Mutating a nanobody against a Streptomyces metallophosphoesterase

The target is a metallophosphoesterase from an unclassified Streptomyces, possibly a single domain of it.

Target sequence: MAGTRIHVVSDVHGNAKDLARAGEGADALVCLGDLVLFLDYRDHSRGIFPDLFGAEAATRVVELRTARRFEEARAFQRTLWAGIDREQALEAAVRRQYAELFAAFPTPTYATYGNVDVPRLWPEYARPSTP

Starting nanobody, numbered sequentially along the chain: QVQLVESGGGLVQPGGSLRLSCAASGSISSFNIMGWYRQAPGEQRESVASMTRKGRTFYADSVKGRFTISRDNAKNTVALQMNSLKPEDTAVYYCHALLYADRRLTSYWGQGTQVTVSS

The predicted pose of the binder on its target:
Amino acid sequence: MAGTRIHVVSDVHGNAKDLARAGEGADALVCLGDLVLFLDYRDHSRGIFPDLFGAEAATRVVELRTARRFEEARAFQRTLWAGIDREQALEAAVRRQYAELFAAFPTPTYATYGNVDVPRLWPEYARPSTP
Amino acid sequence: QVQLVESGGGLVQPGGSLRLSCAASGSISSFNIMGWYRQAPGEQRESVASMTRKGRTFYADSVKGRFTISRDNAKNTVALQMNSLKPEDTAVYYCHALLYADRRLTSYWGQGTQVTVSS
């Protein structure tokens, strides 16, 4: 006899297609957060960072971090952020990502936010779990 | 070498409007960020409005709903429409651009244009 199947996912990082597939074959999906994609090391055009600053700036950050030039990477990012309200910038970008991701959740899904998520926005997009 | 030249400043009554313009000597589509800063006497320079290459806009809380940043790529200009001006908007306004090129991140600044809001 098959019991209730629950799949658990984490570290989604903006991958709506993988999220939609994660519930296949299960009665429910539990999502442990980390939904937001900030910068994709395999595709420097994907994520909040290149959406704000461009893919070439994202490539530079990846190059510096891969070369272990962390101080230079931090300084580079500080200069880019200096004239931008970080909360304003992240809110708009995260709202777009959350709208796409939460629409892709298979039903039912039980989700919680992780340390890279924006909890104050979560109630606007998170659906109640099915009772 | 990129040069930025502001225009459109002046004296205006409270509640009035002004439109600042910033002409760039190079293509503005290459800049990672363009925007406007202001500095009142005795204050530190603060960001007022900015725009990313993809056209996303950001505003200081004190100007949201009153100021609008826009650009014209064909004319290589960035503009700041300032409506419902208040005395606390009095400052020198600076055009700013941030460019990543030749593996170097460079800030460019205009010379500033004075905006004075007074009855």

Every structure and binding outcome here is a computed prediction, with nothing measured.

What happens if we mutate the binder's N to L at position 32, in CDR1? The variant ranks worse. N32 hydrogen-bonds to the backbone of target F53, which a leucine side chain cannot do, and the variant has no reliable pose. The lost bond may matter in this setting. The starting design remains our template, the best design so far.

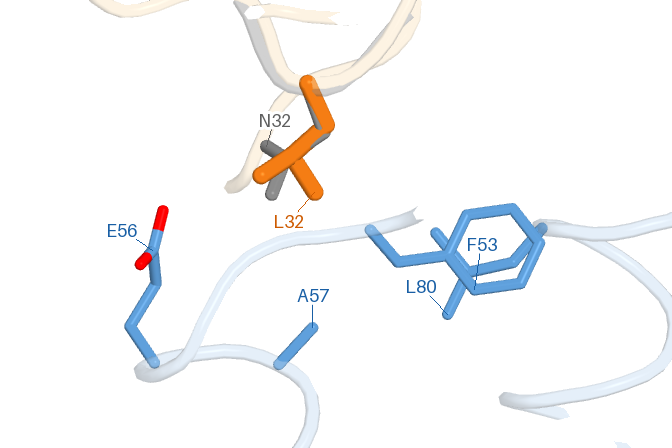
Position 32 from N (gray) to L (orange), overlaid on the earlier pose, with target F53, E56, A57 and L80 in blue. Each close-up shows one of several predicted models, with close polar atoms joined by dashes; some don't hold up in repeat predictions, and the text doesn't count them.

How about Y to L at position 100, in CDR3? This is predicted to bind far more weakly, so the template stands. Y100 lies against target E56, A57, R60 and F76, while the variant finds no convincing placement. Leucine probably cannot cover this partly charged, partly aromatic patch as a broad ring does.

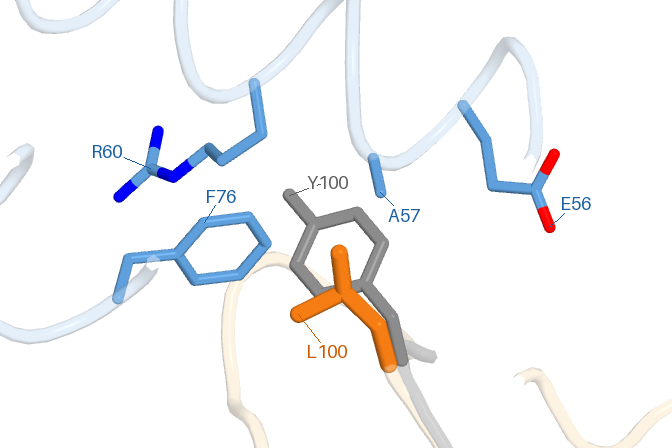
Y to L at position 100, overlaid on the earlier pose beside target E56, A57, R60 and F76.

What do we get from I to V at position 33, R to K at position 53 and R to K at position 103 together? The trio ranks better and becomes the template. In CDR1, V33 keeps isoleucine's hydrophobic contacts with target F53 and I84. In CDR2, K53 preserves the salt bridge to target E56. In CDR3, R103 sat near the like-charged target R60, which K103 only grazes. Binder T52 also gains a hydrogen bond to target L52's backbone, and binder R56 pairs with D51 and touches L52. Less repulsion may help, but no single mutation can take the credit.

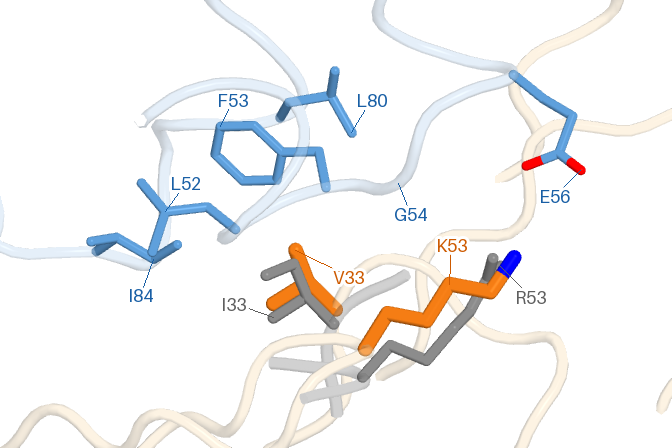
I to V at position 33 and R to K at position 53, near target F53, E56 and I84.

What does S to W at position 50, in CDR2, do? It is computed to be strongly unfavorable and is dropped. The template's S50 hydrogen-bonds to the backbone of target G83, and with tryptophan no dependable pose emerges. A bulky ring probably does not fit so close to the target's main chain.

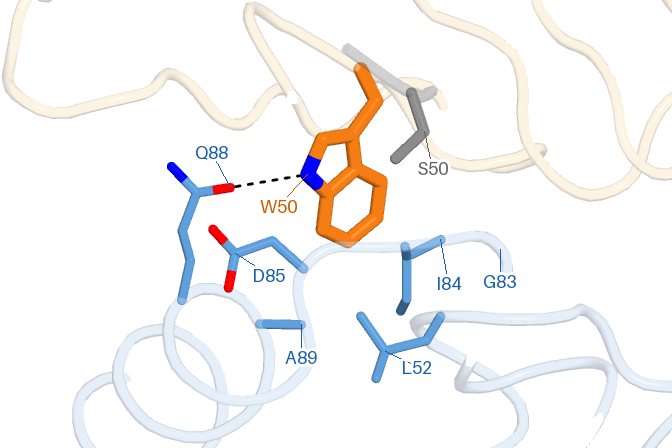
S to W at position 50, with target G83, I84 and D85.

Staying in CDR2, what of F to L at position 58? It ranks far worse, leaving the template unchanged. F58 rests on target L52, I84, Q88 and A89, whereas the leucine variant cannot be placed with confidence. Leucine may give up the ring's coverage while offering nothing in exchange.

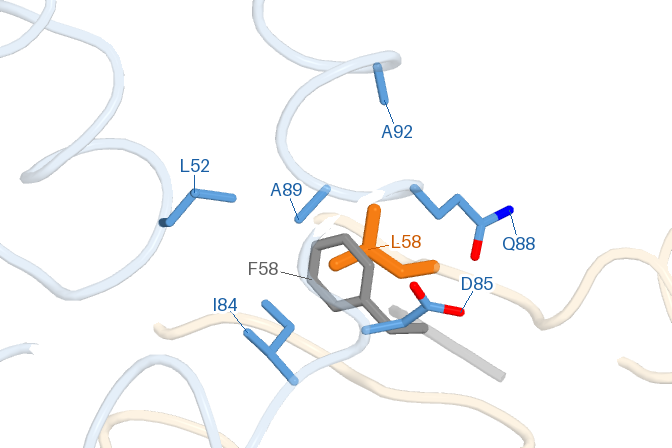
F to L at position 58, among target L52, I84, Q88 and A89.

And F to T at position 58, together with R to K at position 104? The pair is predicted to bind more tightly and is carried forward. T58 leaves target L52 and I84, keeps Q88 and A89, and now touches D85 and hydrogen-bonds to its backbone. Binder K53 gains contact with target F53. CDR3 position 104 has no lasting target contact with either side chain. Threonine's hydroxyl plausibly supplies the compensation leucine lacked, though this step does not separate the two mutations.

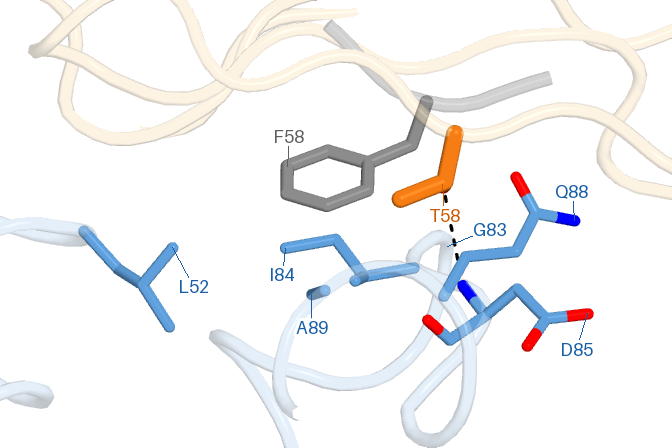
F to T at position 58, with target I84, D85, Q88 and A89.

Where does L to N at position 98, in CDR3, take us? It is computed to be favorable, giving a new template. L98 leaned on target T79 and L80; N98 instead hydrogen-bonds to T79's backbone. Binder V33 now reaches L80, and binder K54 forms a main-chain hydrogen bond with target L52, while the bond from S50 to G83 disappears. An amide seems to suit the exposed backbone here, with valine taking over the hydrophobic contact.

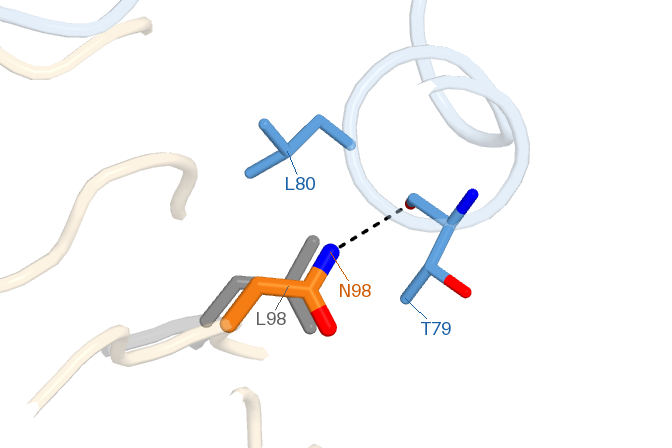
L to N at position 98, beside target T79 and L80.

How does Y to L at position 100 fare on this template? It is predicted to bind far worse and is discarded. Y100 still covers target E56, R60 and F76, and leucine again yields no trustworthy pose. The gains elsewhere apparently cannot replace the ring.

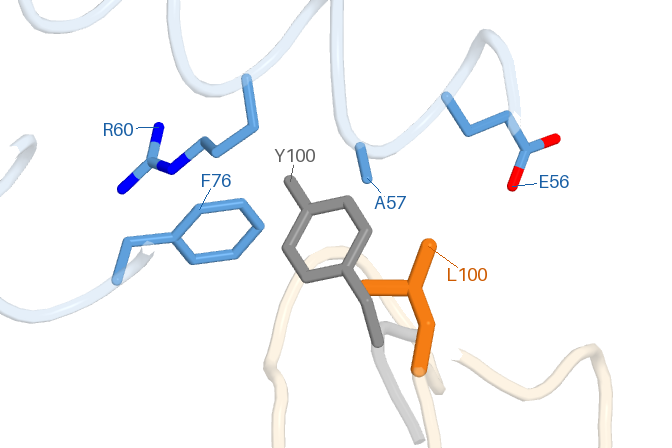
Y to L at position 100, overlaid on the earlier pose near target E56, R60 and F76.

What if we combine Y to S at position 59 with L to F at position 105? The combination ranks far worse, and we keep the template. In CDR2, Y59 bonds to target Q88 through its backbone; in CDR3, L105 nestles against F76, T79 and L80. The variant's placement is uncertain. Serine could loosen CDR2, or phenylalanine could crowd the target helix, and we cannot tell which.

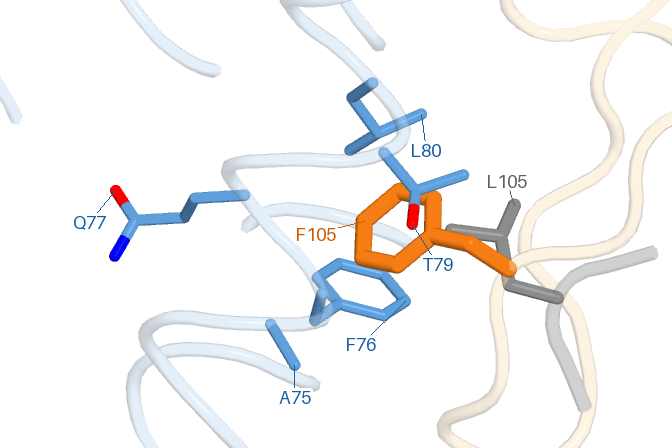
L to F at position 105, overlaid on the earlier pose by target F76, T79 and L80.

What about T to S at position 106, in CDR3? It ranks about the same and is not adopted. Neither residue touches the target consistently, so removing a methyl group probably matters little. Binder K103 loses its proximity to target R60, with no evident benefit.

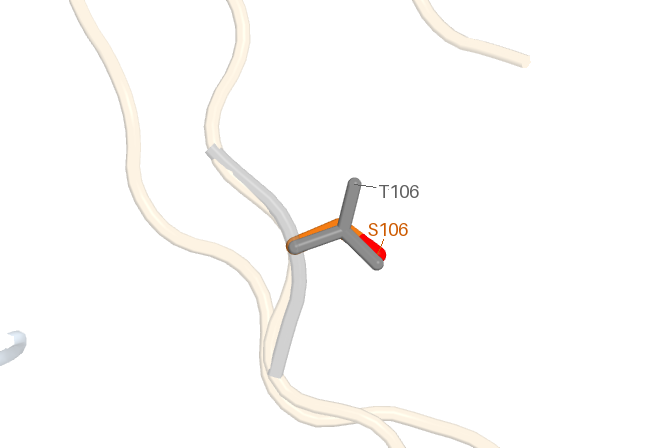
T to S at position 106, with no target residue near enough to draw.

What does N to L at position 32 do now? It is predicted to bind better and joins the template. N32 bonded to target F53's backbone and touched L80; L32 gives up the bond and sits against A57 and L80. Binder T52 gains contact with target F53, K54 with G54, and R56 hydrogen-bonds to D51's backbone. This same mutation ranked worse in the first step. The intervening changes may have positioned CDR1 so that hydrophobic contact outweighs the bond.

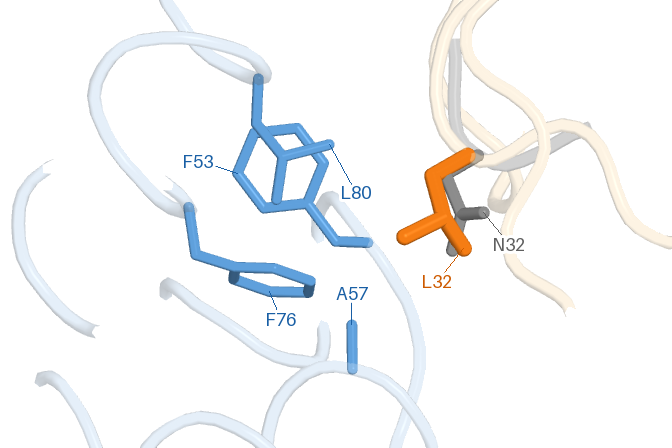
N to L at position 32, with target F53, A57, F76 and L80.

From there, how does L to R at position 32 compare? It is computed to be highly unfavorable, so leucine stays. L32's contacts with target A57 and L80 give way to an unresolved pose. A long, charged side chain is probably a poor match for these nonpolar neighbors.

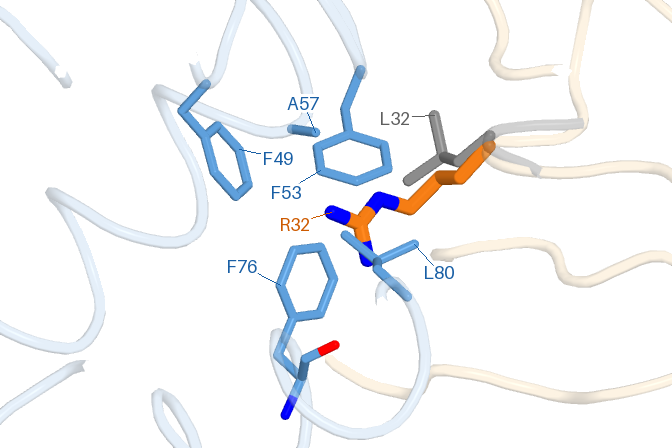
L to R at position 32, overlaid on the earlier pose among target F53, A57 and L80.

What follows from V to Y at position 33 plus Y to K at position 59? The pair is predicted to bind much more weakly and is set aside. V33 fits among target F53, L80 and I84, and Y59 keeps its backbone bond to Q88, but the variant has no credible pose. Tyrosine may overfill valine's niche. Both variants that replace Y59 fare badly, yet each carries another mutation, so its role remains open.

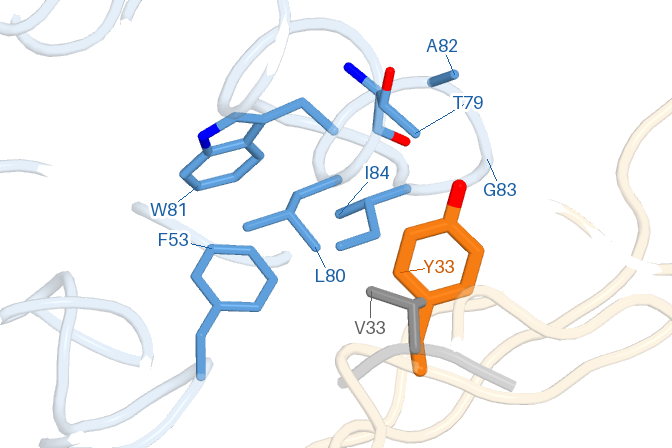
V to Y at position 33, overlaid on the earlier pose near target F53, L80 and I84.

What is the effect of T to G at position 52, in CDR2? It ranks far worse, and the template holds. T52 hydrogen-bonds to target L52's backbone and touches L52 and F53; the glycine variant settles into no clear pose. Removing the side chain likely costs both kinds of contact and makes the loop more flexible.

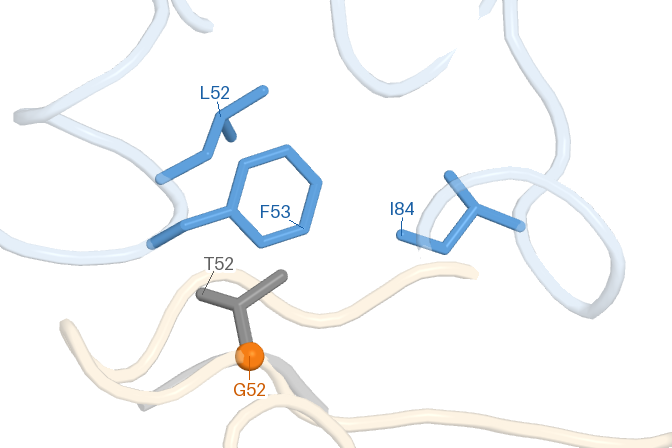
T to G at position 52, overlaid on the earlier pose by target L52, F53 and I84.

And what of Y to R at position 100? It is predicted to bind far worse and is not kept. Y100 spans target E56, R60 and F76, while arginine leaves the pose undetermined. It might pair with E56, but would bring a like charge near R60 and, like leucine, lacks the aromatic ring.

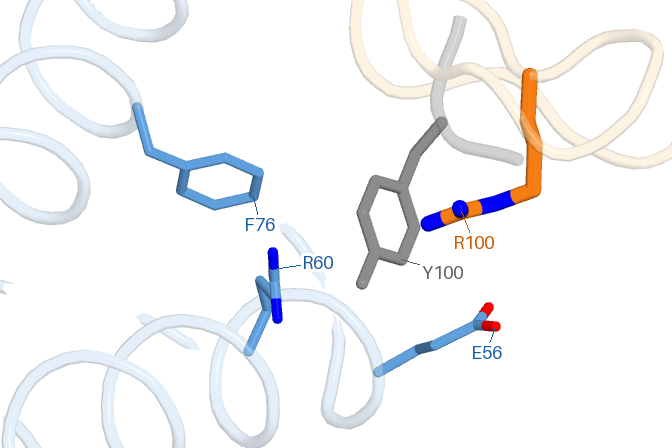
Y to R at position 100, overlaid on the earlier pose beside target E56, R60 and F76.

The best design is the template from the eleventh step, carrying L32, V33, K53, T58, N98, K103 and K104. It ranks far better than the start, and its interface is modeled with confidence.

Final sequence: QVQLVESGGGLVQPGGSLRLSCAASGSISSFLVMGWYRQAPGEQRESVASMTKKGRTTYADSVKGRFTISRDNAKNTVALQMNSLKPEDTAVYYCHANLYADKKLTSYWGQGTQVTVSS

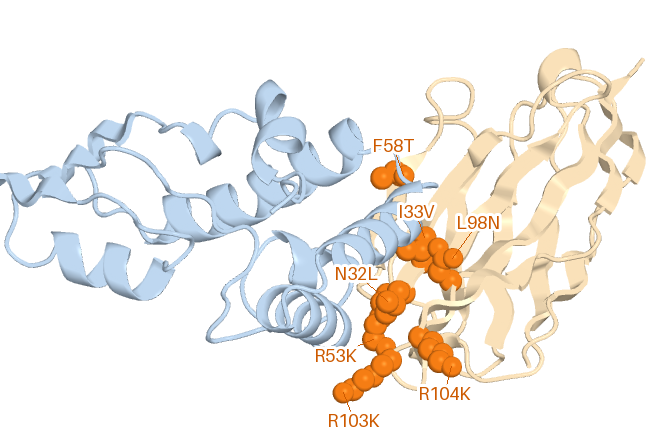
The whole final complex, target pale blue and binder pale orange, with side chains that differ from the start as orange spheres.

So what does this target want? The predictions favor compact hydrophobic side chains on its nonpolar surface: binder V33 against F53, L80 and I84, L105 against F76, T79 and L80, and, in the later template, L32 against A57 and L80. They favor an aromatic Y100 across target E56, R60 and F76, and small polar side chains that bond to its backbone: binder T52 to L52, T58 to D85 and N98 to T79. Binder S47 and Y59 add hydrogen bonds, while R56 and K103 form salt bridges with target D51 and E63, despite nearby like charges.

The predictions argue against bulk at binder position 50 and possibly 33 and 105, arginine at 32, glycine at 52, leucine at 58, and leucine or arginine at 100. They also favor judging each mutation in its current template, since the same change can rank differently once other positions have changed.